We start with the starting design, a 78-residue minibinder set against a LIM zinc-binding domain-containing protein from Cyclophyllidea, the tapeworm order. Every structure and every change in binding described here comes from computer prediction; nothing has been measured at the bench.

Target: MTSANMLNCTKCMQPIGSVEPVLALNKRWHPGCFVCEGCNCNLVDKNFSSNMNAPFCETCFNKSYRPNCKKCSQPIVSDQKYAVIGGKPFHATCFVCEVCQKSLYGGKYADRKGRITCLAHR
Starting binder: SKEEKALKEIQKFLSDEIKKNPIYIDELKKKIEKIAKKYGFKFSFGGNKKYAKLFQKIQYQMQFIIKNGGPPPDLFKN

A model of the two together, with the target as the first chain:
């Protein structure tokens, strides 16, 4: 058995000491320091996500990594259907012909240097 | 581990799928659920909490690859 090791808290950089550490993201944390970087809510015993070794609550994580629709510039939230066309995300409702506004989601379309149309308007 | 193997296969799948045009994300999610099921993880993007940590890792990986064209550097090295 190796001797017990004192490890520093990842957030505050101080020794954890006698407090039982939170073990997350392959690091050690004081229970009061294991908080969302977006809103500071405590994450002990809660679902959380990480970005570059920083913990986030589910809400803040989704805000940070949700795509923005290239047509309307609004975020695509978790329940909305979307497609990626030419490397760019679009709501299903925003993927329409530029000329007639017909929905192109799941259907045929033409893309001429970023101009998106149905086949009738190519 | 089973989890690591699943995440690596999902990364490979996503790296190939982002080369396609268009990419329909609801179809992509269904295929990811099938990959995870192969390794014994019966989760869905619509909402069972049993695999919450795995789901969050998969969702982060998927969103990062779709947004940036490549895998997150803190999960896998080149």
């Amino acid at each position: 058995m190796t001797s017990a090791n004192m490890l520093n808290c990842t957030k505050c950089m101080q020794p954890i000491g006698s407090v039982e550490p939170v073990l997350a993201l392959n690091k050690r944390w004081h229970p009061g320091c294991f908080v969302c970087e977006g809103c500071n809510c405590n994450l002990v015993d809660k679902n959380f996500s990480s970005n570059m070794n920083a913990p986030f609550c589910e809400t803040c994580f989704n805000k940070s990594y949700r795509p923005n629709c290239k047509k309307c510039s609004q975020p695509i939230v978790s329940d909305q259907k979307y497609a990626v066309i030419g490397g760019k995300p679009f709501h299903a409702t925003c993927f329409v012909c530029e000329v007639c506004q017909k929905s192109l989601y799941g259907g045929k379309y033409a893309d001429r240097k970023g101009r998106i149309t149905c086949l009738a308007h190519r | 581990s089973k989890e690591e193997k699943a995440l690596k296969e999902i990364q490979k799948f996503l790296s190939d799928e982002i080369k396609k045009n268009p990419i329909y994300i609801d179809e992509l999610k269904k295929k990811i659920e099938k990959i995870a099921k192969k390794y014994g993880f019966k989760f869905s993007f619509g909402g069972n909490k049993k695999y919450a940590k795995l789901f969050q890792k998969i969702q982060y990986q998927m969103q990062f690859i779709i947004k940036n064209g490549g895998p997150p550097p803190d999960l896998f090295k080149n």

In the modelled complex, the binder lies against the target along two stretches. The first runs from Asn21 to Asp26. Here the binder's Ile23 and Ile25 pair backbone to backbone with target Val84 and Tyr82, and Tyr24 packs on target Ala83, Tyr105 and Gly106. Asp26 hydrogen-bonds to target Tyr105. The second stretch is helix 3, where Gln56 meets target Asn47 and Phe48, Tyr60 packs on target Phe61 and Tyr65, and Gln63 also rests on Tyr65. This design is our first baseline.

### I18F/K53E/Q63Y/P71L

This four-part variant is predicted to be advantageous, and it becomes the baseline. On helix 3, Gln63 packs on target Tyr65; Tyr63 instead packs on target Phe61 and Pro67 and hydrogen-bonds to Asn62. Glu53 now touches target Ala24 and Phe48, where Lys53 had no steady contact. Phe18 only grazes Val84, and residue 71 stays free of the target. Tyr63's aromatic ring probably suits Phe61 and Pro67, but the four substitutions arrive together, so none can claim the gain.

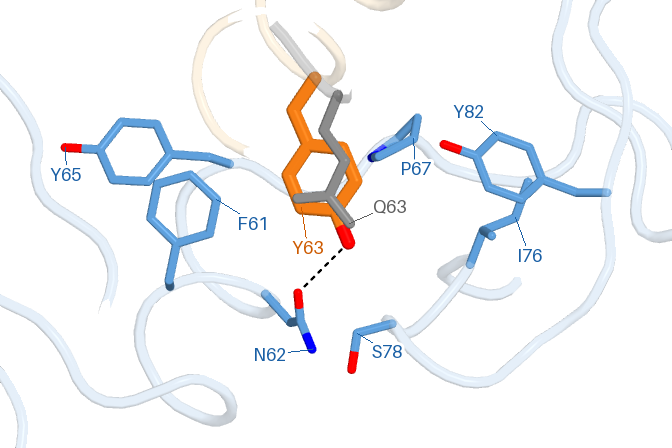
Q63Y near target residues Phe61, Asn62, Tyr65, Pro67 and Tyr82, with the old side chain gray, the new one orange and the target blue. Dashes in these pictures mark polar contacts in a single prediction; some don't hold up in repeat predictions, and the text doesn't count them.

### N21F/Y63E

This pair is predicted to be severely damaging, so the baseline stays. In the baseline, the binder's Asn21 hydrogen-bonds to the backbone of target Gly86 and to Tyr109, while Tyr63 holds Phe61, Pro67 and Asn62. With both replaced, the model finds no dependable placement for the binder. One likely factor is that Glu63 puts a negative charge where an aromatic ring had packed, though Phe21 may share the blame.

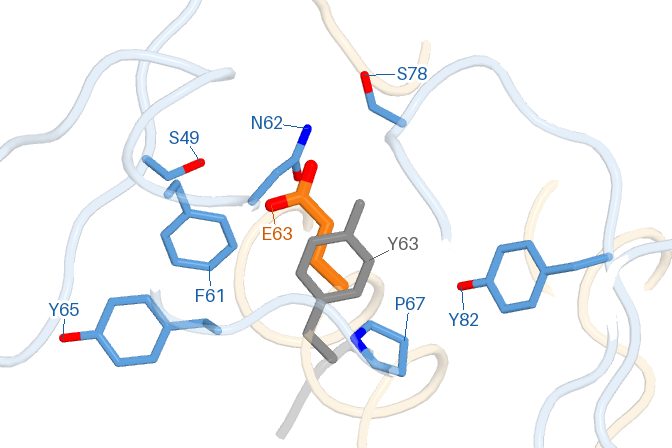
Y63E, laid onto the earlier design's pose, near target residues Phe61, Asn62, Tyr65 and Pro67.

### Y24H/A52T/Y60W/K67S

The model expects this variant to be highly damaging, and we keep the baseline. Tyr24 sits in the loop before helix 2, against target Ala83, Tyr105 and Gly106. On helix 3, Ala52 packs on Phe48, Tyr60 on Asn51, and Lys67 on Tyr65, Arg66 and Pro67. The predicted complex loses its definition. Serine is too short to replace lysine's long reach at 67, which may contribute, but the four effects can't be separated.

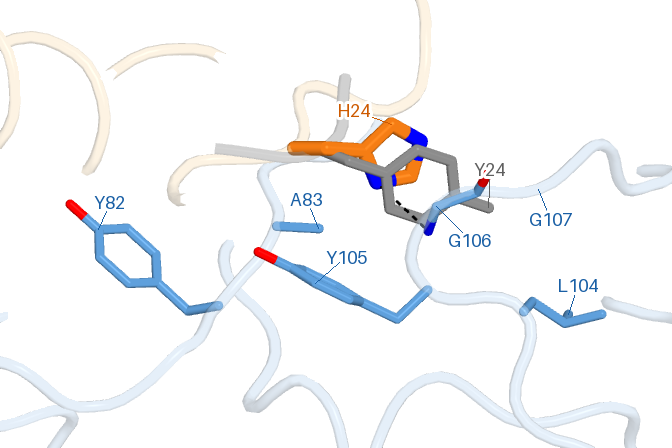
Y24H near target residues Ala83, Tyr105 and Gly106.

### E53S/Q59T/Y60L

Here the prediction is essentially level: the variant is tolerated, and the baseline is not replaced. Ser53 loses Glu53's contacts with target Ala24 and Phe48. Thr59 has only a faint contact with Asn62, much as Gln59 had with Ser49 and Phe61. Leu60 trades Asn51 for Phe61, and the binder's Tyr63 picks up Tyr65. Perhaps the greasy contact between Leu60 and Phe61 offsets what is lost at 53.

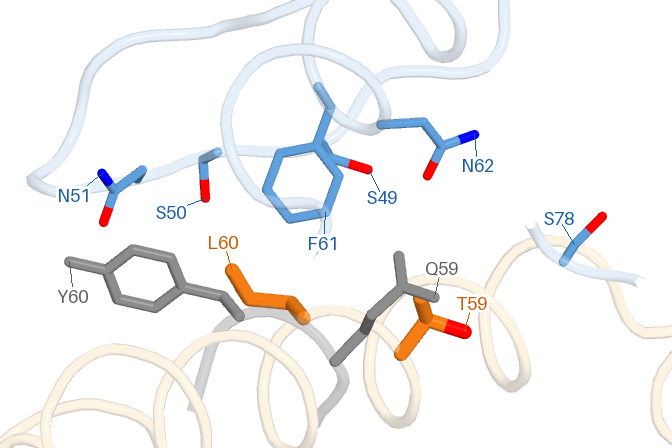
Q59T and Y60L near target residues Ser49, Asn51, Phe61 and Asn62.

### I23F/A52F/I66V

This variant is predicted to be strongly damaging and is set aside. In the baseline, Ile23 pairs with the backbone of target Val84 and packs on its side chain, Ala52 rests on Phe48, and Ile66 fills a patch made by Pro67, Tyr82, Val84 and Pro89. After the changes, no reliable pose remains. Phenylalanine is far bulkier than alanine, so crowding at 52 is one possibility among three.

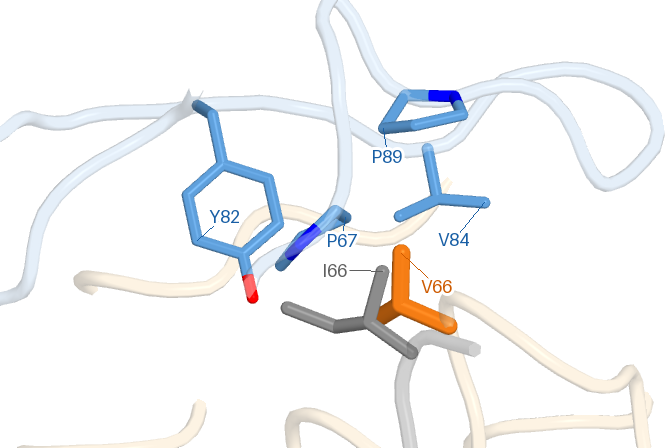
I66V near target residues Pro67, Tyr82, Val84 and Pro89.

### K49T/Q56N

This variant is predicted to be damaging, though less drastically than a lost complex, and the baseline holds. Lys49, in the loop before helix 3, packs on target Asp45 and Lys46; Thr49 makes only light contact with Asp45 and Asn47. Asn56 keeps Gln56's packing on Phe48 and Ser49 and even adds hydrogen bonds to Ser50. Losing lysine's positive charge near Asp45 may outweigh them.

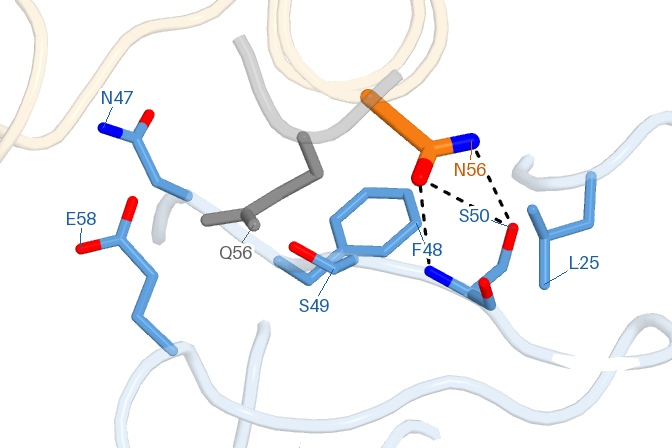
Q56N near target residues Phe48, Ser49 and Ser50.

### I23S/I25F/F55L/Y63E

The prediction for this variant is heavily damaging, and the baseline is unchanged. Ile23 and Ile25 line the edge of target strand residues Tyr82 and Val84, Phe55 packs on Asn47, and Tyr63 covers Phe61 and Pro67. The new combination has no trustworthy placement. Serine at 23 swaps a hydrophobic side chain for a small polar one beside Val84, a plausible part of the loss.

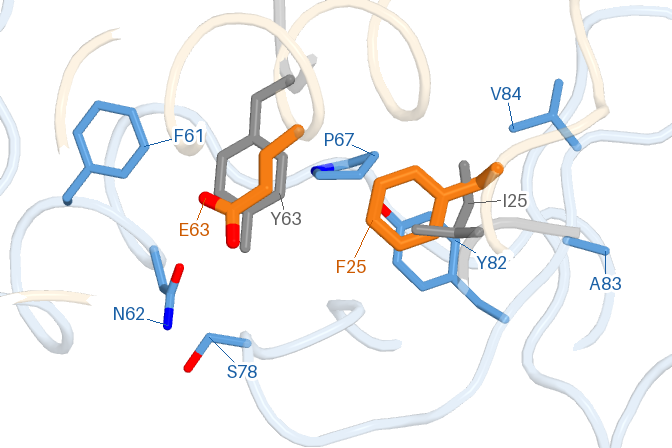
I25F and Y63E, laid onto the earlier design's pose, near target residues Phe61, Pro67, Tyr82 and Val84.

### D26N/Y60N/Q61M

This variant is predicted to be advantageous and becomes the new baseline. At the start of helix 2, Asp26 hydrogen-bonds to target Tyr105; Asn26 bonds instead to the backbone of Tyr82, and both pack on Lys81. Asn60 has light contact with Ser50, Asn51 and Phe61, where Tyr60 packed on Asn51. Residue 61 makes no steady contact before or after. The small polar Asn60 may suit its polar neighbors, but the contacts don't settle which substitution helps.

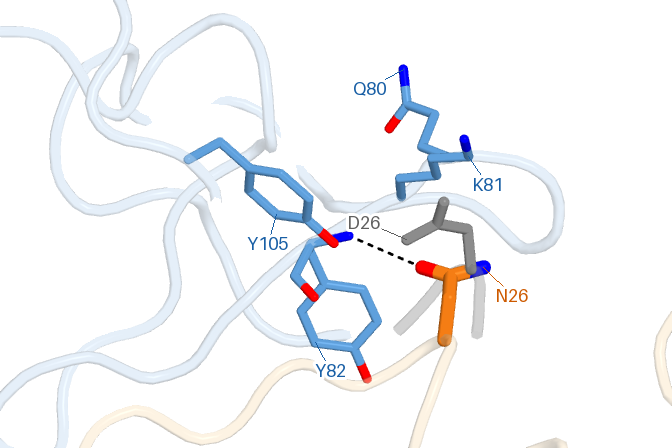
D26N near target residues Lys81, Tyr82 and Tyr105.

### F18I/Q56E/L75M

Large damage is predicted for this variant, so the baseline stays. The contacts don't readily explain it. Glu56 packs on target Leu25, Phe48, Ser49 and Ser50 and hydrogen-bonds to Ser50, which looks richer than Gln56's single hydrogen bond to that residue's backbone. Ile18 drops a faint touch on Val84, and residue 75 contacts nothing steadily. Elsewhere, the binder's Tyr63 loses Arg66 and Pro67, and Ile66 loses Pro89.

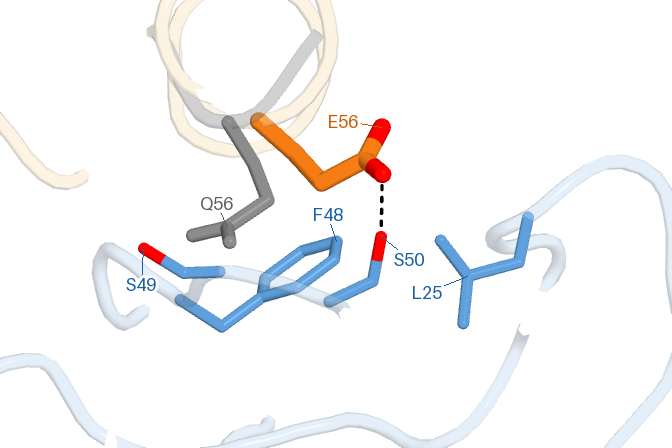
Q56E, with the old binder laid onto the new pose, near target residues Leu25, Phe48, Ser49 and Ser50.

### P22M/Q56S

This pair, too, is predicted to be very damaging, and the baseline remains. Met22 packs on target Ile85, Phe95 and Tyr109, more firmly than Pro22 does, and Ser56 still hydrogen-bonds to Ser50. Against that, Asn21 gives up its side-chain hydrogen bond to the backbone of Gly86 for a backbone-to-backbone one, and Tyr63 loses Arg66. Those shifts look too modest to account for so large a drop.

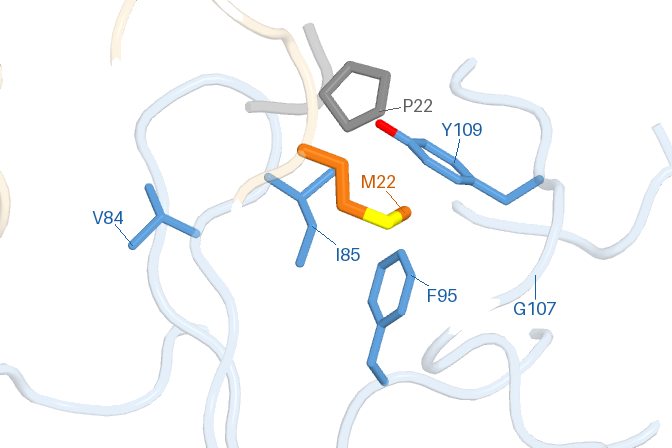
P22M near target residues Val84, Ile85, Phe95 and Tyr109.

### I23A/I25L/K67R

The model rates this variant as severely damaging, and it goes no further. All three baseline residues are engaged: Ile23 with target Val84, Ile25 with Tyr82 and Val84, and Lys67 with Tyr65, Pro67 and the backbone of Ser64. None of these contacts can be traced in the variant, whose pose is uncertain. K67R keeps the positive charge, whereas Ala23 offers much less hydrophobic surface, so position 23 is a reasonable but unproven suspect.

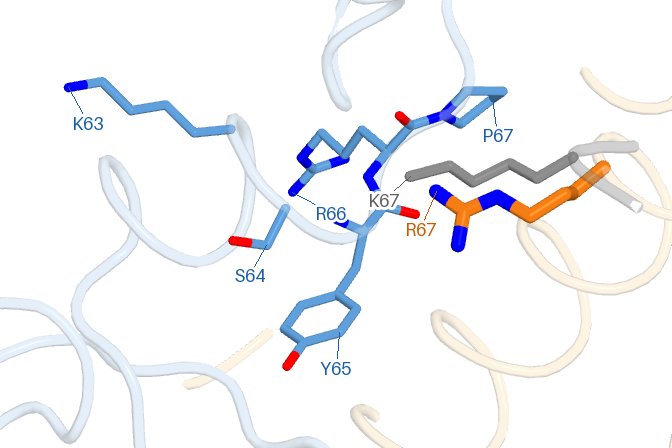
K67R near target residues Ser64, Tyr65, Arg66 and Pro67.

### M61L/Y63Q

This variant is predicted to be greatly damaging, and the baseline stands. Position 61 has no steady target contact with either side chain. At 63, tyrosine packs on target Phe61, Arg66 and Pro67; glutamine keeps only Phe61. Nearby, the binder's Lys67 loses its hydrogen bond to the backbone of Ser64 and its packing on Pro67. Glutamine has no aromatic ring to cover this patch, which probably matters here.

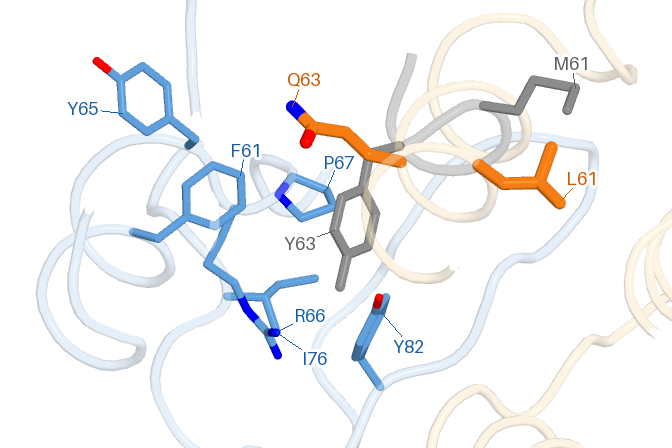
M61L and Y63Q near target residues Phe61, Arg66 and Pro67.

### I23P/Y24F/E53P

Strong damage is the prediction for this variant, and the baseline is kept. Ile23 pairs with the backbone of target Val84, Tyr24 packs on Ala83, Tyr105 and Gly106 and hydrogen-bonds to Gly106's backbone, and Glu53 brushes Asn26. The model can't place the variant with confidence. Proline is poorly suited to backbone hydrogen bonding, a likely handicap at 23, while Phe24 also lacks tyrosine's hydroxyl.

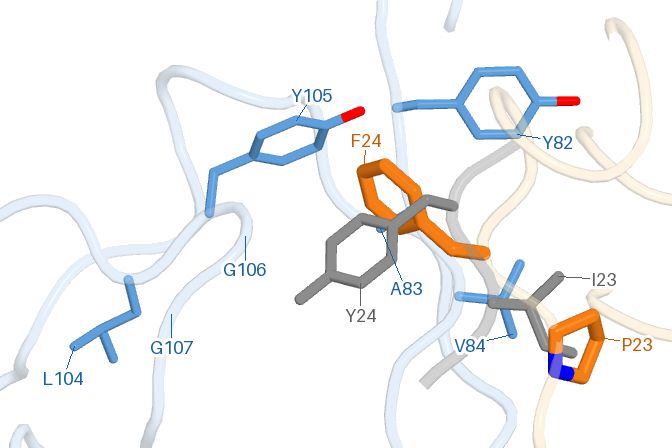
I23P and Y24F, laid onto the earlier design's pose, near target residues Ala83, Val84, Tyr105 and Gly106.

### Y24N/N26Y/Y63L/K67L

This variant is predicted to be profoundly damaging, leaving the baseline in place. Its four positions span both contact stretches: Tyr24 on target Tyr105 and Gly106, Asn26 on Lys81 and Tyr82, Tyr63 on Phe61, Arg66 and Pro67, and Lys67 on Ser64, Tyr65 and Pro67. The docked arrangement dissolves. Leucine cannot make lysine's side-chain hydrogen bond at 67, but that is only one of several losses.

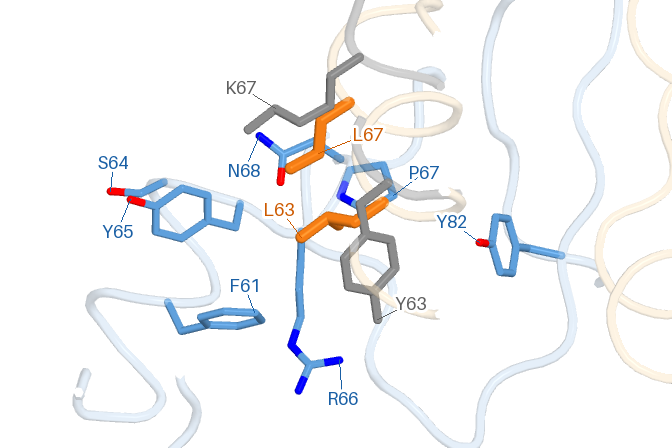
Y63L and K67L, laid onto the earlier design's pose, near target residues Phe61, Ser64, Tyr65, Arg66 and Pro67.

### N21W/N26E/N60Y/K67D

Again the variant is predicted to be badly damaging, and the baseline is retained. Asn21 hydrogen-bonds to the backbone of target Gly86, Asn26 to that of Tyr82, and Lys67 to that of Ser64, while Asn60 lies lightly against Ser50, Asn51 and Phe61. With all four altered, the binding pose is unresolved. Asp67 is shorter than lysine and reverses its charge, which may weaken that end of helix 3.

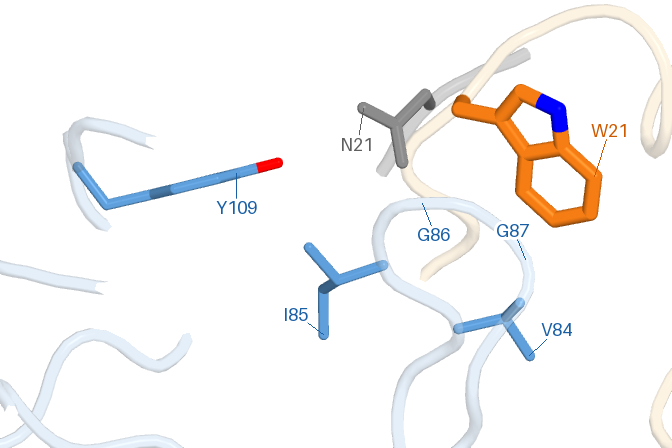
N21W, laid onto the earlier design's pose, near target residues Ile85, Gly86 and Tyr109.

### Y24K/I25L/N26D/N60Y

This variant is predicted to be extremely damaging, so the baseline does not move. N26D and N60Y restore the starting residues; Y24K and I25L are the new chemistry. Tyr24 packs on target Ala83, Tyr105 and Gly106, and Ile25 pairs with Tyr82 and packs on Val84. No stable picture of the contacts survives. Lysine lacks tyrosine's aromatic ring, a probable cost at 24.

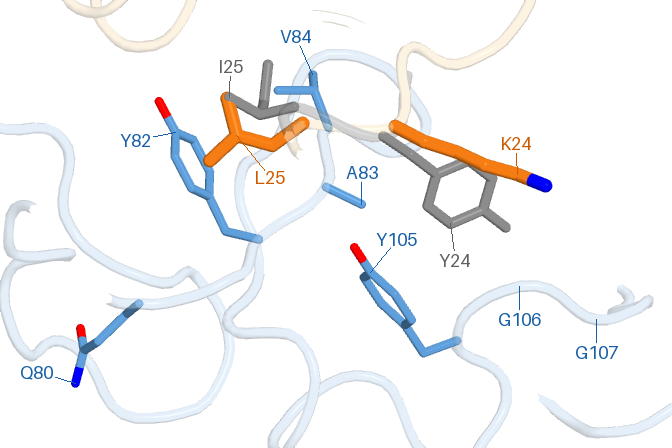
Y24K and I25L, laid onto the earlier design's pose, near target residues Tyr82, Ala83, Val84, Tyr105 and Gly106.

### N26D/N78L

This pair is predicted to be advantageous and is carried forward as the baseline. Asp26 gives up Asn26's contacts with target Lys81 and the Tyr82 backbone and regains the hydrogen bond to Tyr105. At the binder's tail, Leu78 forms a backbone-to-backbone hydrogen bond with Met52, and neighboring Lys77 packs on Met52. The added tail contacts may help, though the two substitutions are not tested apart.

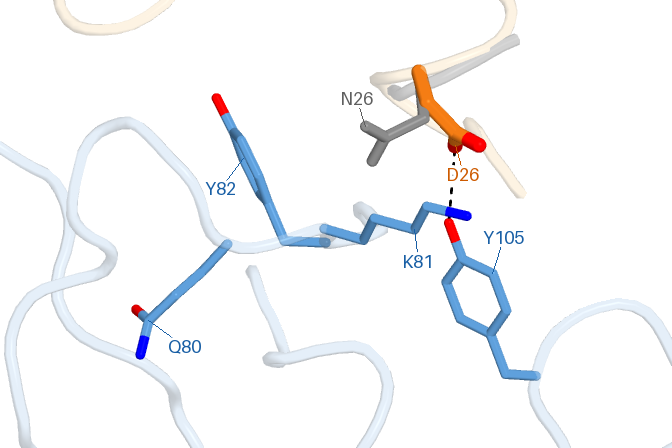
N26D near target residues Lys81, Tyr82 and Tyr105.

### The design we end with

That last variant is the best overall, and it is predicted to bind far better than the starting design.

Final binder: SKEEKALKEIQKFLSDEFKKNPIYIDELKKKIEKIAKKYGFKFSFGGNKKYAELFQKIQNMMYFIIKNGGLPPDLFKL

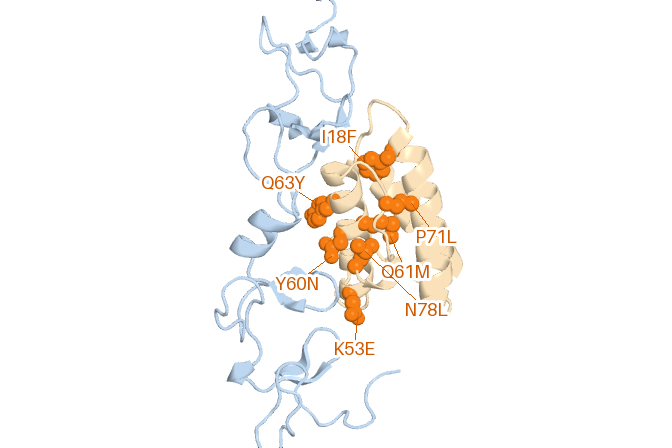
The whole final complex, with the target pale blue, the binder pale orange and the side chains that differ from the start shown as orange spheres.

### What this target wants from a binder

The predictions favor a binder that holds both stretches at once. Along target residues 82 to 86, they favor isoleucine at 23 and 25, pairing with the strand backbone and packing on Val84, and tyrosine at 24, against Tyr105 and Gly106. Every variant that changes any of these three loses its pose, but always with other substitutions present, so the individual costs remain open.

On helix 3, position 63 wants an aromatic side chain: tyrosine arrives in an advantageous variant, while glutamate, glutamine and leucine all appear in strongly damaging ones. Ile66 fills the patch around Pro67, Tyr82 and Pro89, and Lys67 reaches the Ser64 backbone; keeping both is the cautious choice. So is keeping Gln56, since even replacements that gain contacts there sit in losing variants.

Other positions look more forgiving. Position 26 accepts Asp or Asn in advantageous variants, and 60 works with Asn, with Leu tolerated in an earlier background. A leucine at 78 may add a hold on Met52.

What to avoid, then, is charge in place of Tyr63, proline or small side chains at 23, and the loss of Tyr24's ring. A longer list of contacts, as position 56 shows, does not guarantee a better prediction.